Mutating a helical minibinder against ribosomal protein uL6

The target was bacterial uL6, a protein of the large ribosomal subunit.

Target sequence: MSRIGRQPVIIPKGVEVQIQGQTVTVKGPKGTLVQTFRPEVTLKREDGVLRVERQGDDRLSRALHGLTRSLLNNMVIGVTQAFRKELDITGVGFRAQKAGDKVSIAVGFTHPVVLAPLPGVQVDVEGGTHLVVTGADKQAVGQTAARIRAVRPPDPYKGKGIAYAGERVRRKAGKAVVKKA

Starting binder, 65 residues: SSEAEVARLKRQALEKAKRKVDRIMDLLEENEDDPERREELMDRLQPAFEEETRDLEAIDEAARQ

Structure prediction before any mutation:
């Protein structure tokens, strides 16, 4: 079994792919993504799939091959379903609100922080304390979410601030419940 | 020479990137049956290769100054 045949990237219905040299354009319902890949891999489009071929079997070649396949797959997922990151604000009076295509984040500073998402990324606010970051570009979504969290990362004492949904925030002792064994 | 110093700095940058990639690949091998963990580890490979590119470009830019 060839190492390429196990893990091709499927091109779904409604997605168009164009390869020119090392540059891949992927167009779908949620947008268009363009990315140029490292020359150490070969990119091919065959019969409704995208294949990545590597030139060597050394560890770096295997890593780059796996990375490139993952990035292509993410482009396809992004333009069909979009990527999503969720954040929650904790703290009395801490809120966010949409301000046009930007978000205004009030987390106890003298002035709210107004933050623009990266291009192609949208930030929505639910209930003033829940933020949803969406877009076709996985890295842009992740980076926008990280910038939002960085405005006020969770406080280890009271857990106040901005955290990813489901993020485990370590808290130091204070009013914390003492765990009994 | 200046050319030899550039080559040495580039070799250092390449070896730094290789060590990071090797560590991530070790973790991938340790987590074959954990798809969520493997996705997290794969997401760390791109920054490692991008850092390599930035380091090499910075060395070339400094050599032009």
């Amino acid at each position: 079994m060839s190492r390429i045949g196990r893990q091709p990237v499927i091109i779904p219905k409604g997605v168009e792919v164009q390869i020119q040299g090392q540059t891949v354009t992927v167009k779908g319902p949620k947008g268009t993504l363009v990315q140029t890949f490292r020359p150490e891999v070969t990119l091919k489009r065959e019969d409704g799939v995208l294949r990545v071929e590597r030139q060597g079997d050394d560890r770096l070649s295997r890593a780059l091959h796996g990375l490139t396949r993952s990035l292509l797959n993410n482009m396809v997922i992004g333009v069909t379903q979009a990527f999503r990151k969720e954040l929650d604000i904790t703290g009395v009076g801490f809120r966010a609100q949409k301000a046009g295509d930007k978000v205004s984040i009030a987390v106890g500073f003298t002035h709210p922080v107004v933050l623009a998402p990266l291009p192609g990324v949208q930030v929505d606010v639910e209930g003033g304390t829940h933020l949803v970051v969406t877009g076709a570009d996985k890295q842009a979504v992740g980076q926008t979410a990280a910038r939002i969290r960085a405005v006020r990362p969770p406080d280890p004492y009271k857990g106040k601030g901005i955290a990813y949904a489901g993020e485990r925030v370590r808290r130091k002792a204070g009013k914390a419940v003492v765990k009994k064994a | 020479s200046s050319e030899a110093e550039v080559a040495r700095l580039k070799r250092q940058a390449l070896e730094k990137a290789k060590r990071k990639v090797d560590r991530i690949m070790d973790l991938l091998e340790e987590n074959e049956d954990d798809p969520e963990r493997r996705e997290e580890l794969m997401d760390r490979l791109q920054p490692a290769f991008e850092e390599e590119t930035r380091d090499l470009e910075a060395i070339d830019e400094a050599a032009r100054q």

The site on uL6 was mostly helical. Its middle was a nonpolar stretch formed by L60, A63, L64, L67 and L71, bordered by the charged or polar R38, R59, S70, K138 and Q139, with the N-terminal M1 and I4 nearby. The binder lay across it with two helices. Every structure and binding effect described here was computed, and none was measured.

Round 1. D43Q left predicted binding about where it was. In the binder's second helix, D43 had formed a salt bridge with target K138, whereas the neutral glutamine hydrogen-bonded to target S70. Binder D22 also picked up a salt bridge with target R59. The new contacts may have offset the lost one, and the starting sequence remained the working design.

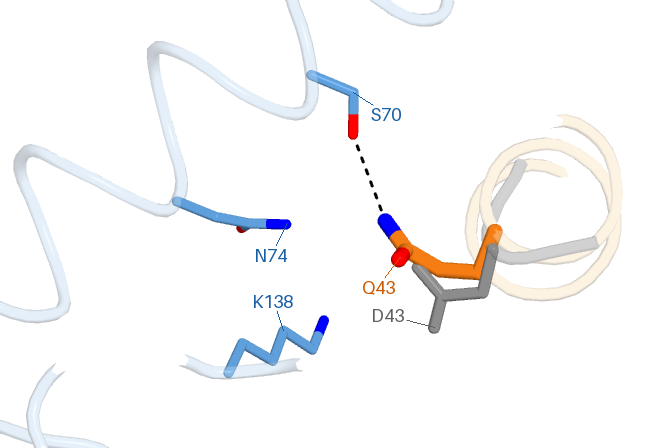
D43Q with target S70, N74 and K138, showing the old side chain in gray, the new one in orange and the target's residues in blue. Here and below, any dashes link polar atoms that lie close in one sampled model; the description keeps to bonds found in a majority of the models.

Round 2. With E50S, the modelled interface was essentially unchanged. The glutamate, also in the second helix, had only grazed target Q139, and the shorter serine made no lasting contact with uL6. Apparently there had been little to lose, and the mutation was not kept.

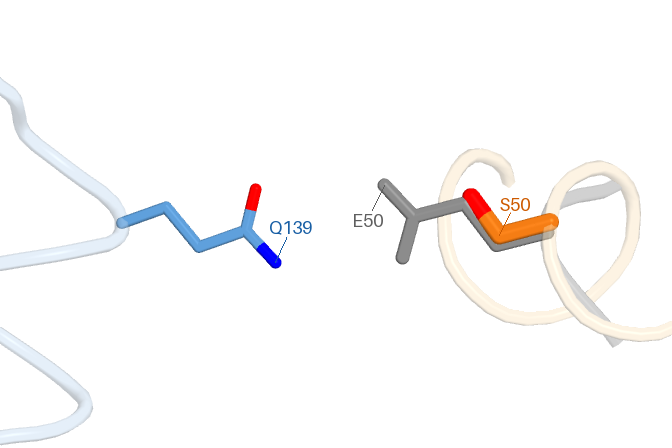
Binder mutation E50S beside target Q139.

Round 3. M42Q was predicted to weaken binding. From the second helix, M42 had rested against target G66 and L67. Glutamine, similar in length but polar, hydrogen-bonded to the G66 backbone and lost the L67 contact. That bond was probably poor payment for nonpolar packing, so methionine stayed.

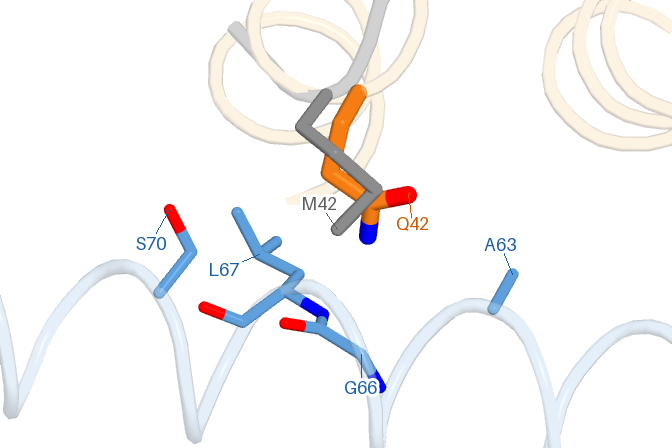
Binder mutation M42Q among target A63, G66, L67 and S70.

Round 4. M42G+E50Q came out as a predicted loss. Glycine gave up the methionine's contacts with target G66 and L67, while Q50 brushed target Q139 much as the glutamate had. Binder M25 also lost touch with target R59 and R62, and the bridge from binder D43 to target K138 disappeared. The earlier rounds made position 42 the likelier cause, although neither mutation was tested alone. Both were dropped.

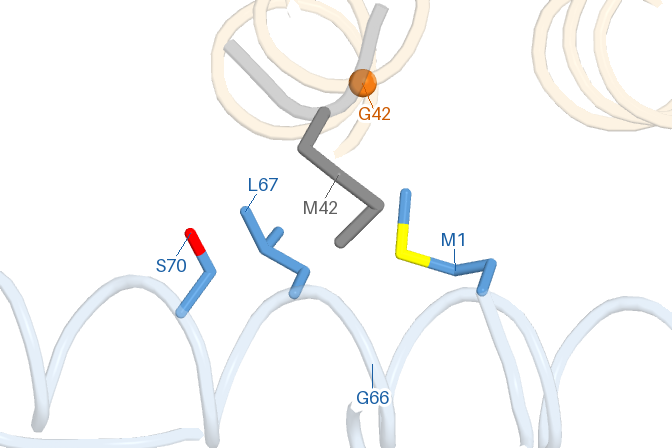
The M42G mutation with target M1, G66, L67 and S70.

Round 5. L28F was predicted to strengthen binding. L28, in the binder's first helix, had made no steady contact with uL6, but the larger phenylalanine reached target M1 and I4. Binder M42 also gained a contact with target S70, while binder M25 lost one with target R62. The likely benefit was a flat, hydrophobic ring covering nonpolar side chains that leucine had not engaged. This became the working design.

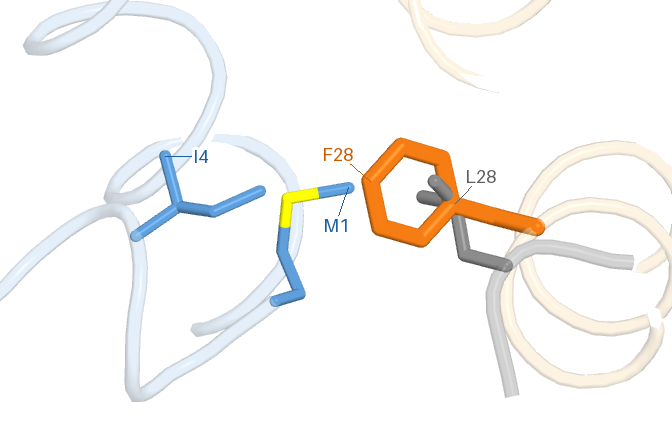
Binder mutation L28F next to target M1 and I4.

Round 6. Under D22N+E29I, the modelled interface deteriorated sharply, and the binder could no longer be placed with confidence. In the working design, both of these first-helix acids formed salt bridges with target R59, and D22 also made a backbone hydrogen bond with it. Removing two negative charges around one arginine plausibly undid an anchor, but the share of each mutation was unknown. Neither was carried forward.

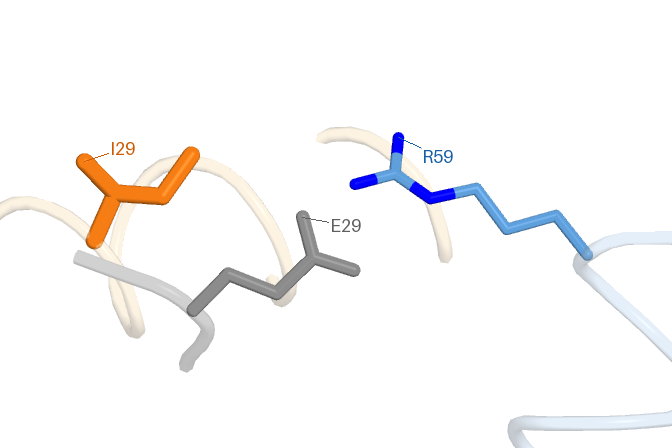
E29I near target R59, with the variant superimposed on the earlier design's pose.

Round 7. E52N was expected to help. The second-helix glutamate had formed a salt bridge with target R38, a loop residue, and asparagine replaced this with a hydrogen bond. Binder L14 also came into contact with target L60. The shorter, neutral side chain may have let the binder settle more comfortably, though the contacts did not establish why. N52 joined F28 in the working design.

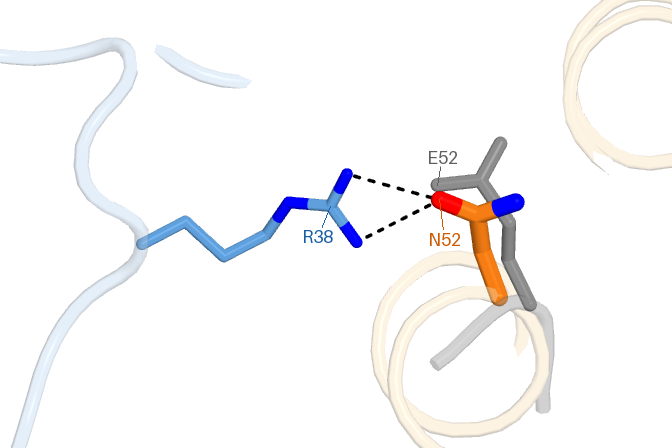
Binder mutation E52N with target R38.

Round 8. Q46R made no appreciable difference to predicted binding. Q46, in the second helix, lay against target L67 and L71. Arginine preserved both contacts, presumably through the nonpolar part of its long side chain, and also touched and hydrogen-bonded to target Q139. The additional bond brought no clear advantage, so glutamine was retained.

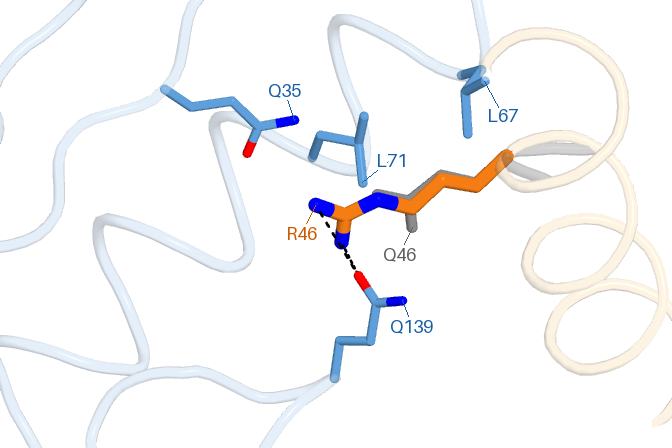
Binder mutation Q46R among target Q35, L67, L71 and Q139.

Round 9. A large predicted loss followed K18I. By this stage the first-helix lysine only skimmed target L60, and isoleucine made no steady contact at all. Two other contacts vanished, binder L14 with target L60 and binder M42 with target I4. These modest changes did not readily explain so large an effect. A β-branched residue might have shifted the helix, but that was conjecture. K18 stayed.

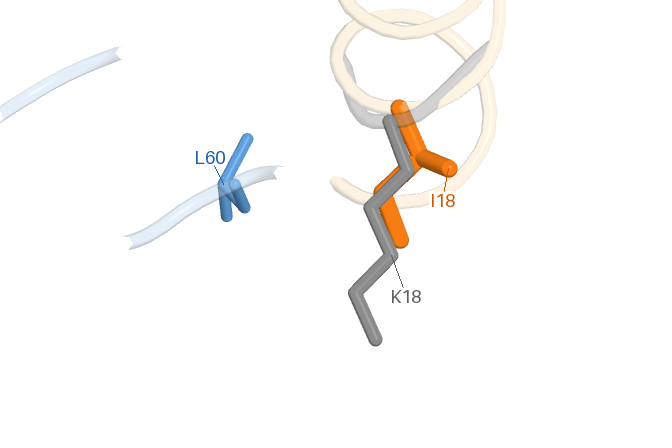
Binder mutation K18I near target L60.

Round 10. V21I was predicted to be roughly neutral. Both valine and isoleucine leaned on target L60 from the first helix. The position seemed to have room for an extra methyl group without profiting from it, and the working design kept valine.

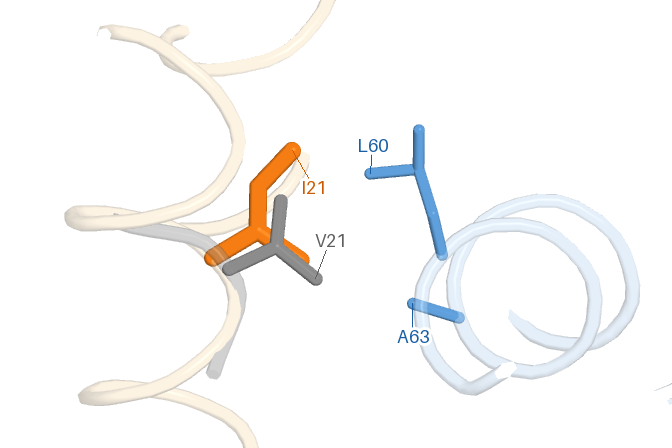
Binder mutation V21I with target L60 and A63.

Round 11. The modelled interface improved with D33G+P47A. Neither position, 33 in the binder's loop or 47 in its second helix, made steady contact with uL6 before or after. Binder M42 even lost its contacts with target I4 and G66, and binder D43 its bridge to target K138, so the contacts did not account for the gain. Glycine can ease a tight turn, and alanine restores a backbone hydrogen bond that proline denies a helix, so the binder's own fold may have benefited. The pair entered the working design together, with their separate effects unknown.

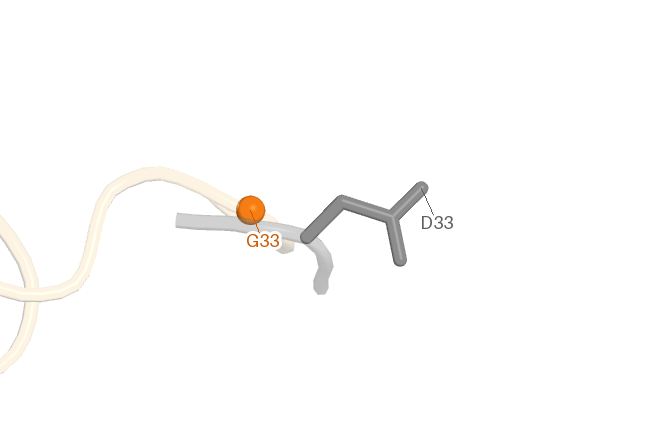
The D33G mutation, with no target residue close enough to be drawn.

Round 12. Q46E+A48V was expected to hurt. Glutamate at 46 still touched target L67 but no longer L71, and position 48, on the same helix, stayed clear of uL6 as either residue. Binder F28 also lost target I4, and binder L45 lost target L67. A carboxylate beside the leucines could have been unfavorable, as could valine's weaker preference for helices. The two causes could not be separated, and the pair was discarded.

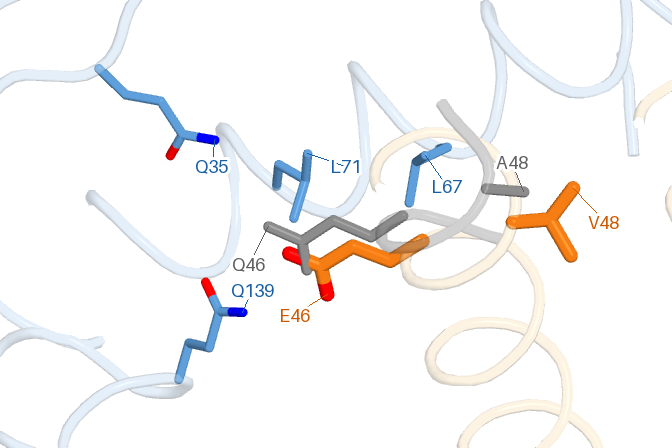
Binder mutations Q46E+A48V with target Q35, L67, L71 and Q139.

Round 13. M25W+Q46I was predicted to weaken binding substantially. In the first helix, M25 had fitted against target M1, R59 and A63. Tryptophan kept the latter two, lost M1 and added target S2 and R62, while the salt bridge from binder E29 to target R59 broke. I46 retained the glutamine's contacts with target L67 and L71. The bulky indole may have crowded the arginine, although a cost from I46 could not be excluded. The working design was left as it was.

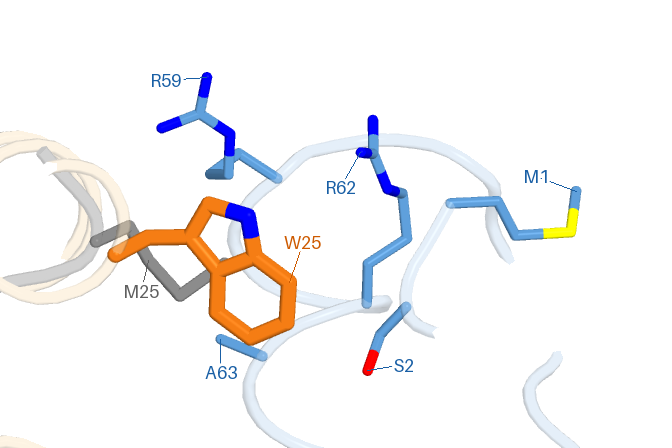
The M25W mutation among target M1, S2, R59, R62 and A63.

Round 14. E50R produced neither a predicted gain nor a loss of note. Arginine turned the glutamate's faint contact with target Q139 into a hydrogen bond. As in round 8, bonding to this residue seemed to add little, perhaps because water competes well at the edge of a site. E50 remained.

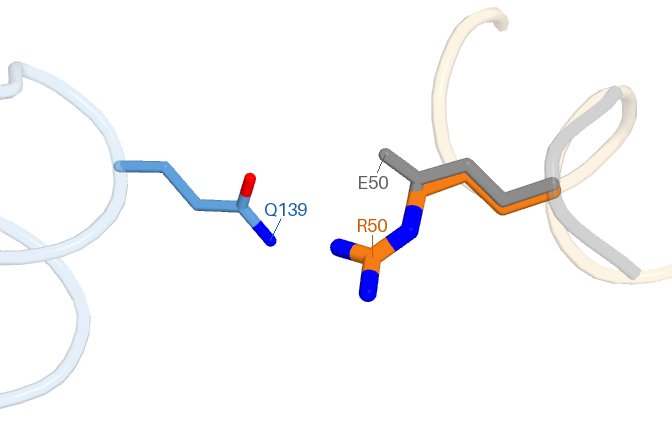
Binder mutation E50R beside target Q139.

Round 15. F28Y+F49E brought a severe predicted loss, leaving no reliable placement of the binder. F28 had covered target M1 and I4. F49, in the second helix, had nestled among target R38, L60, A63, L64 and L67, with a backbone hydrogen bond to R38. Putting a charge into that largely nonpolar pocket was probably more damaging than adding a hydroxyl at 28, but neither mutation was tried alone. Both were rejected.

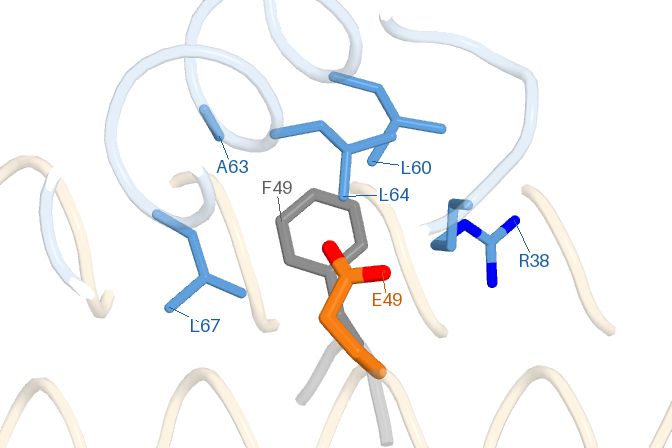
The F49E mutation with target R38, L60, A63, L64 and L67.

The best design was the one from round 11, carrying L28F+D33G+P47A+E52N. It was predicted to bind much more strongly than the starting sequence, and its interface was modelled with confidence.

Final sequence: SSEAEVARLKRQALEKAKRKVDRIMDLFEENEGDPERREELMDRLQAAFEENTRDLEAIDEAARQ

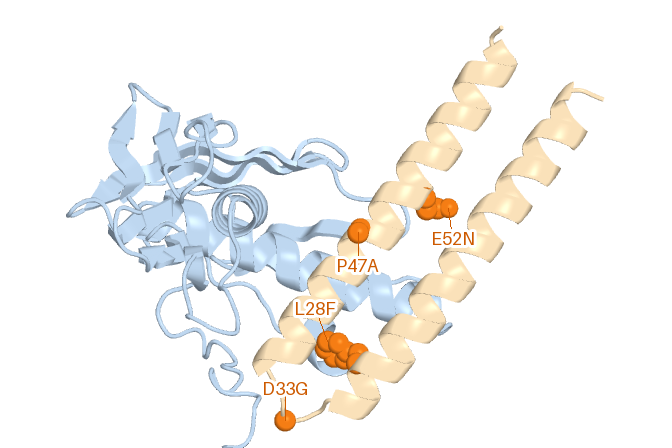
The whole final complex, with the target in pale blue, the binder in pale orange and the side chains that differ from the start as orange spheres.

Overall, the predictions favored a hydrophobic center on the binder. F49, L45, M42, M25 and V21 covered the target surface from L60 to L67, uncharged Q46 extended the cover to target L71, and an aromatic ring at 28 reached target M1 and I4. Around that center, the favored design placed acidic D22, D26 and E29 against target R59, acidic E39 against target K138, and neutral hydrogen-bonding N52 and T53 against target R38. It also had glycine at loop position 33 and alanine in place of proline at 47, supported only as a pair.

The predictions argued against glutamine at binder position 42 and isoleucine at 18. Less directly, because the mutations came in pairs, they warned against glycine at 42, an acid at 46 or 49, tryptophan at 25, and stripping the acids that faced target R59. Binder positions 43 and 50 tolerated the polar replacements tried singly, and added hydrogen bonds to target Q139 offered no clear predicted benefit.